Engineer: The target is a bacterial inosine/uridine-preferring nucleoside hydrolase domain-containing protein.

Target sequence: MRSGSGGSSRRCCAGRWIAAGMAVIALATCSAGPDSASGGSEGRPPTTSPSSDDAAAQEASSGPGVIIDTDFSLWWDDATAIGMANILERRGEIRLLGLVTDVPNASAVAAIDAINTTYGNADIPLGAMAGSANDTFPHGYTDELISRLPHSVEHSDDVPEAIALYRRLLAAEADHSVTIVAIGSYTNLARLLDSQPDNASDLDGRELIATKVERLVIMDGLFPAGGAALTNQEIDPEAAHAVVTGDWPTPIAWVDGFAGIQTIVGETLCADAPSEHPMRIVYEELFSCAPPGDGNWDAPTLLYAIDDLESTFEELGRGGAAVINTSGGLSWQPSSSRSNDVYVHVADQQALNQRIEELLVAD

Starting minibinder: MRFFRFLDFKSFIKLYRLFFRMLIEAVEDSDEFSEEELYERFRRAALEHGFTEDQIRYIWDKNKFYFEDFQVYLELRRR

Folding the sequences together gives this model.
Amino acid sequence: MRSGSGGSSRRCCAGRWIAAGMAVIALATCSAGPDSASGGSEGRPPTTSPSSDDAAAQEASSGPGVIIDTDFSLWWDDATAIGMANILERRGEIRLLGLVTDVPNASAVAAIDAINTTYGNADIPLGAMAGSANDTFPHGYTDELISRLPHSVEHSDDVPEAIALYRRLLAAEADHSVTIVAIGSYTNLARLLDSQPDNASDLDGRELIATKVERLVIMDGLFPAGGAALTNQEIDPEAAHAVVTGDWPTPIAWVDGFAGIQTIVGETLCADAPSEHPMRIVYEELFSCAPPGDGNWDAPTLLYAIDDLESTFEELGRGGAAVINTSGGLSWQPSSSRSNDVYVHVADQQALNQRIEELLVAD
Amino acid sequence: MRFFRFLDFKSFIKLYRLFFRMLIEAVEDSDEFSEEELYERFRRAALEHGFTEDQIRYIWDKNKFYFEDFQVYLELRRR
Repeated sequence: MRSGSGGSSRRCCAGRWIAAGMAVIALATCSAGPDSASGGSEGRPPTTSPSSDDAAAQEASSGPGVIIDTDFSLWWDDATAIGMANILERRGEIRLLGLVTDVPNASAVAAIDAINTTYGNADIPLGAMAGSANDTFPHGYTDELISRLPHSVEHSDDVPEAIALYRRLLAAEADHSVTIVAIGSYTNLARLLDSQPDNASDLDGRELIATKVERLVIMDGLFPAGGAALTNQEIDPEAAHAVVTGDWPTPIAWVDGFAGIQTIVGETLCADAPSEHPMRIVYEELFSCAPPGDGNWDAPTLLYAIDDLESTFEELGRGGAAVINTSGGLSWQPSSSRSNDVYVHVADQQALNQRIEELLVAD
Repeated sequence: MRFFRFLDFKSFIKLYRLFFRMLIEAVEDSDEFSEEELYERFRRAALEHGFTEDQIRYIWDKNKFYFEDFQVYLELRRR
């Protein structure tokens, strides 16, 4: 049995919500493991030693390969997920392969570059959704980030188109090694699925995804009952329909709207972070840093996607899949063809919130 | 922008957050609450912040499905 012993003394709303008497069997195989496993095979420095930059790159992250697909423009939780992903990359807990924007904000990539630059990760590839130069999507906090933080990217025209970048990143990775973290619209996902062979790969989009992607993790839905379309679906309903009904060639895990409502974070960020911290800039712009912070959907989605705090999340609904209901939202239905999809709820809200707060303020 | 026909962006965010605060507070007060009770909590608070009845209805209609689905979610977690 896994108990959330860390911080269980706090009065947490999550404890009131979940009273199911599930025996969560402690994984006996979750023992410390071989403590000496990393000690054996360091190569000697080669006689053709590269520069110090190459040595630092060799010590980069060893975790799962992650691509973030984001509607980064308006909502604070996209920004928090990007900040957290930078910290996780620096700690070697993930390989942040790239980020793509999925709404037509022409300067969103400049604001992402500003965040990445602040964390010392300016070399992380960025891509912009086709049509971003039309600049038809609102600019929430992105202008404030650009005005206050150093950056070298100025415009969507300064970076590759999102599908070209996606295909290049996937083609370069080992088979079944990439997790796509989709915290925005479905526009890029639908276009990737339909993409044609190019210079990066002679596979079409469906074959490339099937070969390279381990799983797709989507922030969306209100499962199992379903209901209304959430914002991520509403941005591009045709693209959402194409992805949901198009038999996406990997398992899909859905981190839904209930996870975000109960994930109230940002208080430590606003109390402790310096005024030029990127996430504090976002919270000041949107909320004047008023306590206790706010709900956060994308941070739980990222942490679930990388298996952080595994006992914190509960996977549900195997043997079913998401379907689009008559109200336009996502419901869960039995499916013989999609037996490995899940939706995800939070099992230990206090542990999740503590982890997010720590990552939000980290250097 | 289509999202902001009745509200500028910051006003939209303020009213949106007020809806979810009221939802969370209603659920914290009781395992069972009515849609009418939630709407009236939301409406009263929004009027105090200077929002109009039309703005309140607009945000309510966009988000009331969280309430409807949340009741089903709570029922399933009790099992």

Analyst: All structures and binding effects here are computed, not measured.

Engineer: The first candidate puts histidine in place of Lys10, aspartate in place of Glu28 and arginine in place of Tyr66. Lys10 pairs with target Glu285, Glu28 has no steady partner, and Tyr66 rests against target Leu222, Leu230 and Ile261. What happens?

Analyst: It scores below the start, with no reliable pose. Arginine may suit that greasy patch poorly, but the replacements aren't separable.

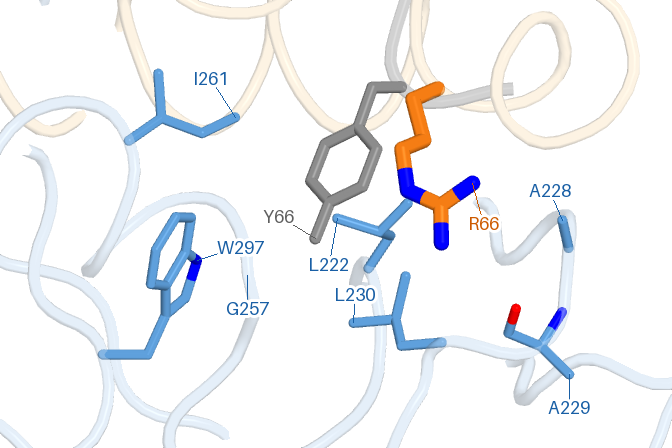
Arginine in place of Tyr66, overlaid on the earlier pose near target Leu222 and Ile261, with old side chain gray, new orange and target blue. Dashes in these pictures mark polar contacts in a single prediction; the text goes by what most predictions agree on, which may be fewer bonds.

Engineer: What about tyrosine in place of Phe3, which grazes target Glu234 and Ile235, and aspartate in place of Leu23, which grazes target Ile261?

Analyst: The modelled interaction is about unchanged. The pose shifts and neither newcomer finds a steady partner, suggesting those light contacts contribute little.

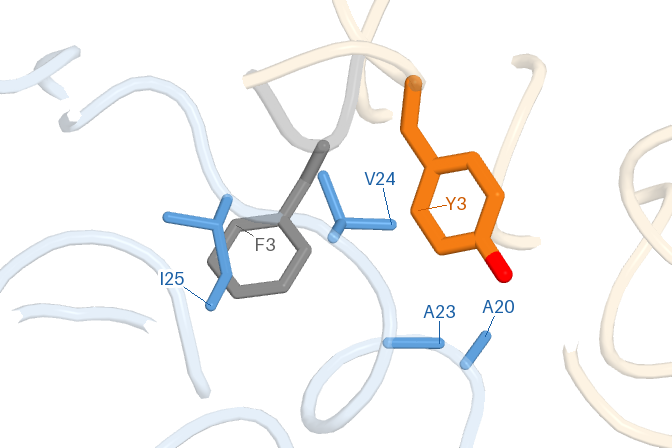
Tyrosine in place of Phe3 near target Ala23 and Val24, with the old binder overlaid.

Engineer: And tryptophan in place of Phe3, glutamate in place of Arg17 and isoleucine in place of Val72? Arg17 meets target Phe287, Gly293 and Asp294; Val72 skims target Ala225.

Analyst: A predicted loss, with no trustworthy pose. Glutamate might repel Asp294, arginine's salt-bridge partner.

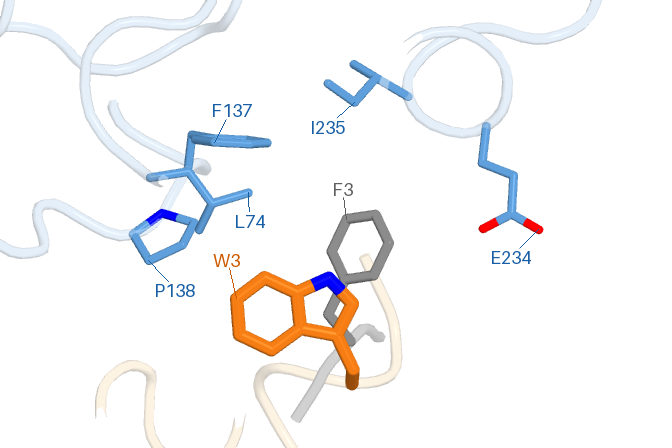
Tryptophan in place of Phe3 near target Phe137 and Ile235.

Engineer: Take leucine in place of Phe3, and glutamine in place of Arg77, which has no steady contact.

Analyst: That is expected to be a stronger binder and becomes the running best. In a shifted pose, Leu3 nestles against target Thr231 and Glu234, while Gln77 hydrogen-bonds with target Thr29 and the Val346 backbone. Either could be responsible.

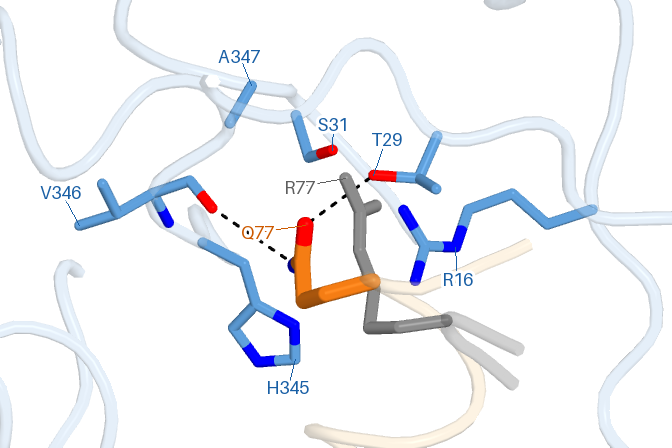
Glutamine in place of Arg77 near target Thr29 and Val346, with the old binder overlaid.

Engineer: Building on that, how about leucine in place of Phe20, which touches target Ile261, and tyrosine in place of Arg79, which holds nothing steadily?

Analyst: The modelled interaction gets weaker. Leu20 still reaches Ile261 and Tyr79 finds no partner, but the pose moves and Leu3 loses target Thr231. Perhaps the larger ring seats the helix better.

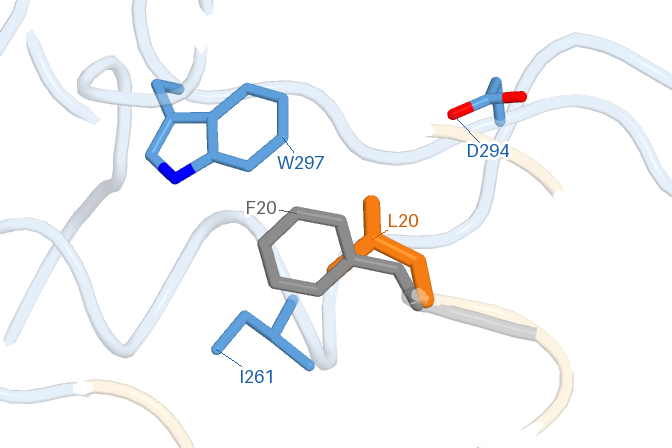
Leucine in place of Phe20 near target Ile261 and Trp297, with the old binder overlaid.

Engineer: Next come serine in place of Arg17 and leucine in place of Ile24. Arg17 now meets target Trp76, Phe287 and Asp294; Ile24 touches target Ile261.

Analyst: It scores level with the running best, which stays. In a different pose, Ser17 hydrogen-bonds to Asp294 and Leu24 meets target Gln262 and Ile264, so the salt bridge appears dispensable there.

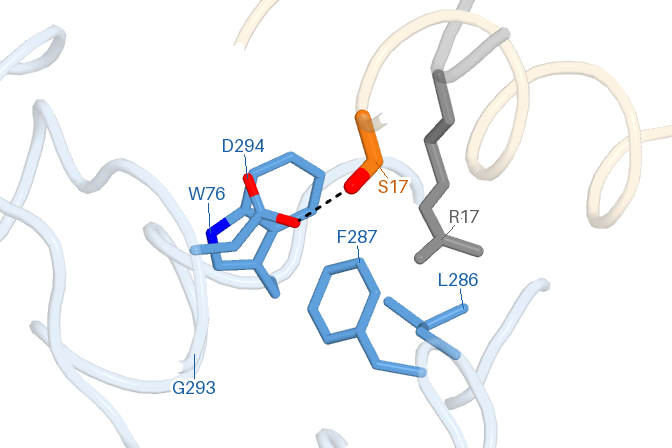
Serine in place of Arg17 near target Trp76 and Asp294.

Engineer: Suppose we have tyrosine in place of Phe4, tryptophan in place of Arg17 and serine in place of Phe65. Phe4 contacts target Leu74 and Pro138; Phe65 lies against target Gly227 and Ala228.

Analyst: It is expected to be a weaker binder. Tyr4 disengages, Trp17 only brushes target Asp294, and Ser65 makes faint contact. Lost packing and the missing salt bridge may both matter.

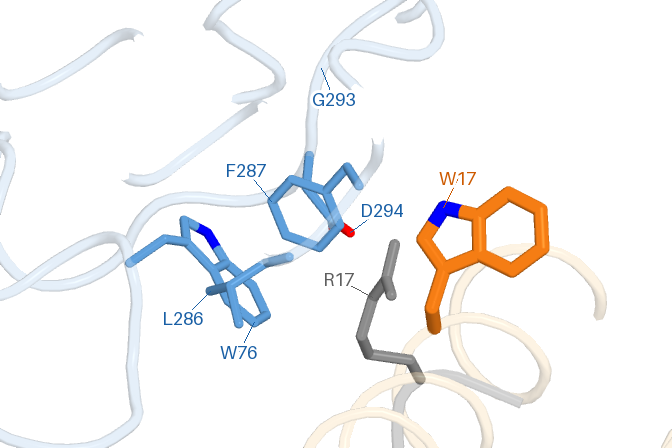
Tryptophan in place of Arg17 near target Phe287 and Asp294.

Engineer: And serine in place of Arg17 with glutamate in place of Tyr66, whose ring meets target Leu222, Leu230, Gly257, Phe258 and Ile261?

Analyst: There is no clear predicted change. Ser17 again bonds to target Asp294, while Glu66 hardly engages in a different pose. The contacts don't explain why losing the ring is tolerated.

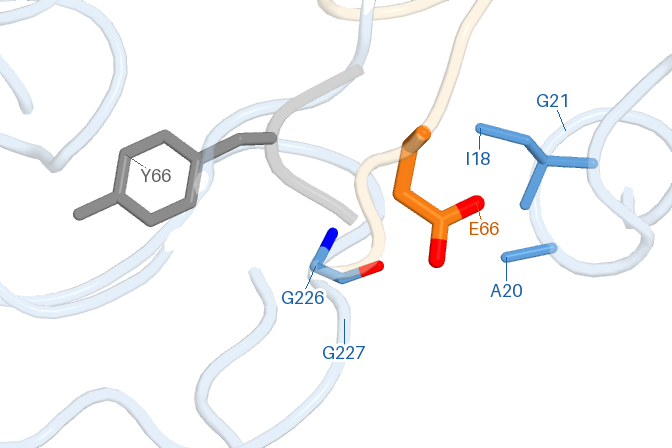
Glutamate in place of Tyr66 near target Ile18 and Gly226, with the old binder overlaid.

Engineer: Consider phenylalanine in place of Met1, methionine in place of Tyr16 and alanine in place of Phe65. Met1 touches target Phe137 and Ile235, and Tyr16 touches target Trp75.

Analyst: A predicted gain makes this the running best. Phe1 lies against target Pro104 and Phe137, Met16 keeps Trp75, and Ala65 makes only light contact. As the pose shifts, Phe20 reaches target Trp297 and Leu23 target Ile261. Better hydrophobic packing is a plausible reason, though no replacement is isolated.

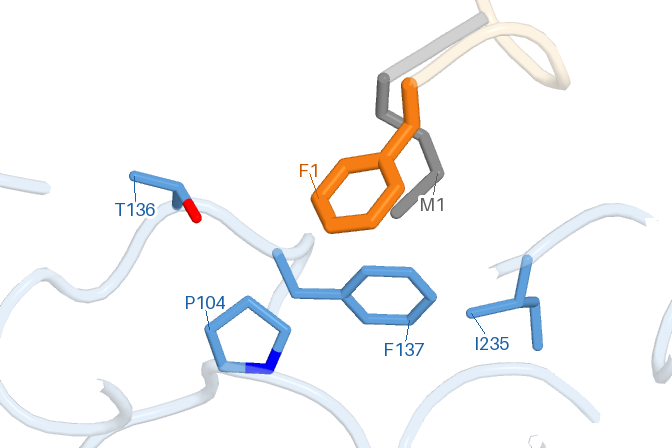
Phenylalanine in place of Met1 near target Pro104 and Phe137.

Engineer: From there, what of glutamate in place of Tyr58 and methionine in place of Lys62? Tyr58 grazes target Glu234, and Lys62 forms a salt bridge with it.

Analyst: The modelled interaction gets much weaker. Neither newcomer holds the target, and Leu3 loses its contacts too. Removing a positive charge and adding a negative one near Glu234 probably hurts.

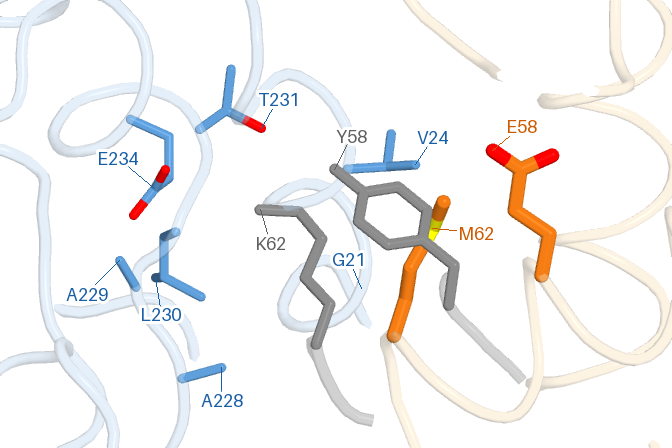
Glutamate in place of Tyr58 and methionine in place of Lys62 near target Glu234.

Engineer: Now take arginine in place of Phe20, threonine in place of Asp69 and arginine in place of Leu74. Phe20 touches target Ile261 and Trp297, Asp69 meets target Phe258 and bonds to the Gly226 backbone, and Leu74 skims target Gln262.

Analyst: It scores far below the running best. Arg20 adds a salt bridge to target Asp294, but Thr69 lacks the backbone bond, Arg74 is unengaged, and Phe1 and Leu3 lose contacts. The new charge pair apparently cannot compensate.

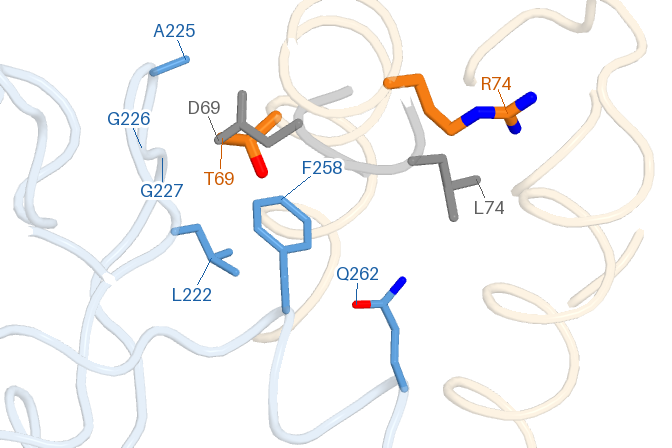
Threonine in place of Asp69 and arginine in place of Leu74 near target Gly226 and Gln262.

Engineer: How about arginine in place of Lys10, which now just grazes target Glu285, glutamine in place of Arg17 and leucine in place of Tyr66?

Analyst: A large predicted loss. Arg10 pairs with Glu285 and Gln17 hydrogen-bonds to target Asp294, but Leu66 retains only target Leu222. Reduced packing may contribute, though the earlier candidate with glutamate there held level in another pose.

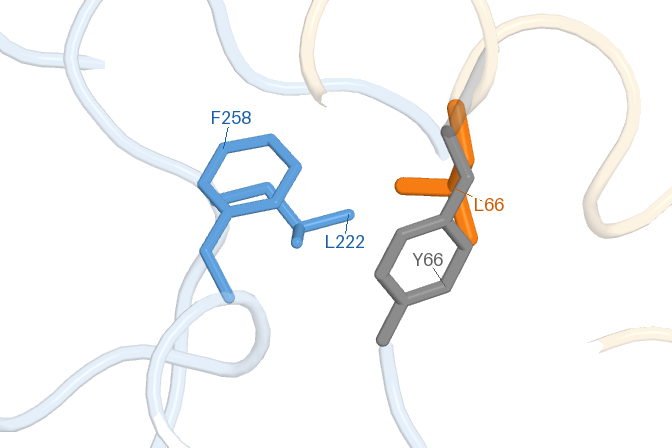
Leucine in place of Tyr66 near target Leu222 and Phe258, with the old binder overlaid.

Engineer: What follows from proline in place of Phe1, isoleucine in place of Ala65 and serine in place of Asp69?

Analyst: That is expected to be a much weaker binder. Ile65 meets target Leu222 and Gly227, and Ser69 keeps the bond to target Gly226, but Pro1 lets go. Losing the ring against target Pro104 and Phe137 is one possible cause.

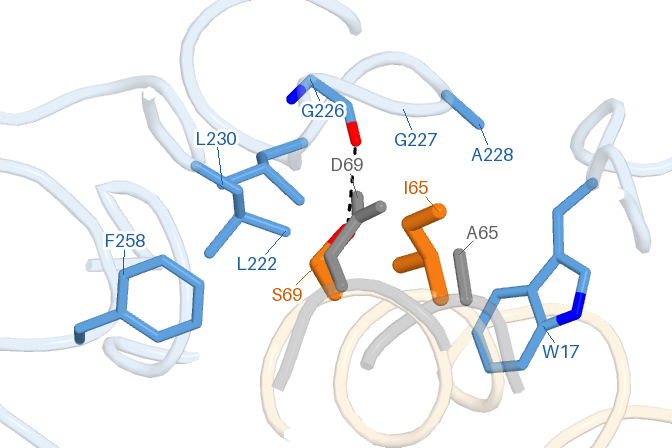
Isoleucine in place of Ala65 and serine in place of Asp69 near target Leu222 and Gly226, with the old binder overlaid.

Engineer: And methionine in place of Phe20 with leucine in place of Phe70, which contacts target Phe258, Ile261 and Gln262?

Analyst: It scores below the running best. Met20 keeps target Trp297 but loses Ile261, and Leu70 merely brushes Phe258. Smaller side chains may cover this surface less well.

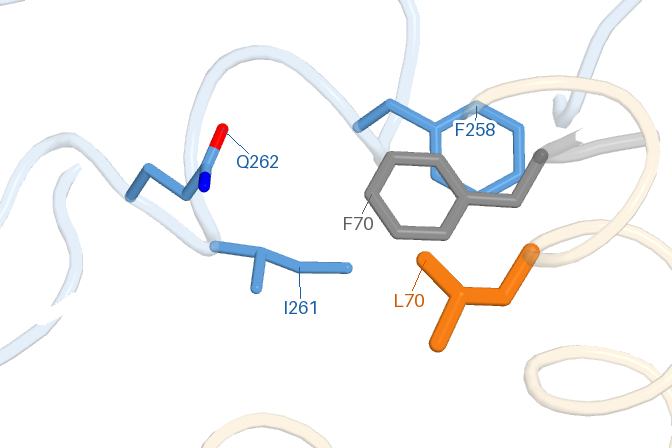
Leucine in place of Phe70 near target Phe258 and Ile261.

Engineer: What about lysine in place of Arg21, leucine in place of Ile24 and glutamate in place of Arg44? Only Ile24 has a steady partner, target Ile261.

Analyst: The modelled interaction gets stronger, so all are kept. Leu24 spans target Ile261, Gln262 and Ile264, while Lys21 and Glu44 stay unengaged. The pose shifts, and Tyr66 bonds to the backbone of target Gly257. Leucine's reach may help, although it brought no predicted gain alongside Ser17.

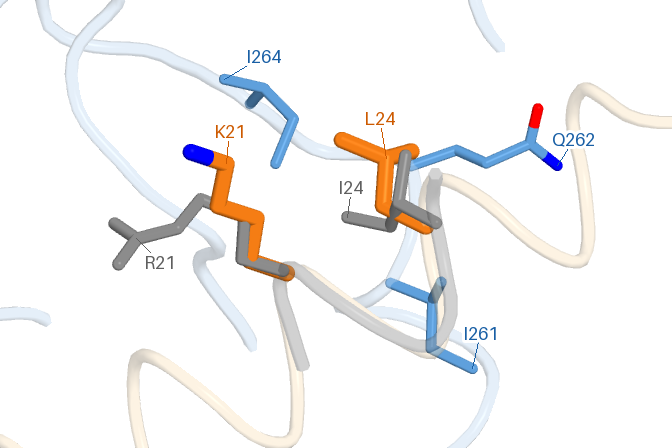
Leucine in place of Ile24 and lysine in place of Arg21, with target Ile261, Gln262 and Ile264.

Engineer: Which design is best overall?

Analyst: That last candidate, which scores far above the start and has a confidently predicted interface: FRLFRFLDFKSFIKLMRLFFKMLLEAVEDSDEFSEEELYERFREAALEHGFTEDQIRYIWDKNKAYFEDFQVYLELQRR

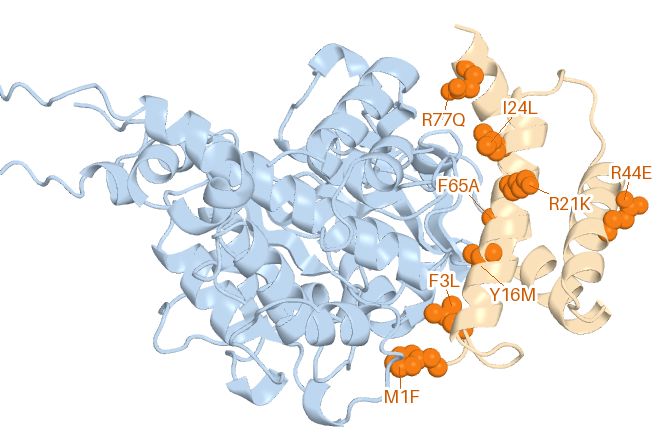
The final complex, target pale blue and binder pale orange, with changed side chains as orange spheres.

Engineer: What does this target want from a binder?

Analyst: The predictions favor broad hydrophobic coverage. The binder's Phe1 meets target Pro104 and Phe137, and Leu3 meets target Thr231 and Glu234. Along the first helix, Ile13 and Met16 cover target Trp75, Phe20 meets target Trp297, and Leu23 and Leu24 cover target Ile261. On the third helix, the Tyr66 and Tyr73 rings lie against target Phe258, with small Ala65 beside target Gly227.

They also favor polar anchors: Lys62 for target Glu234, Arg17 for target Asp294, Asp69 for the target backbone at Ala225 and Gly226, and Gln77, now bonded to target His345. Avoid acidic side chains near Glu234 or Asp294, and be wary of replacing Phe1, Phe20 or Asp69. These preferences are inferred from replacements made in groups, so each remains tentative.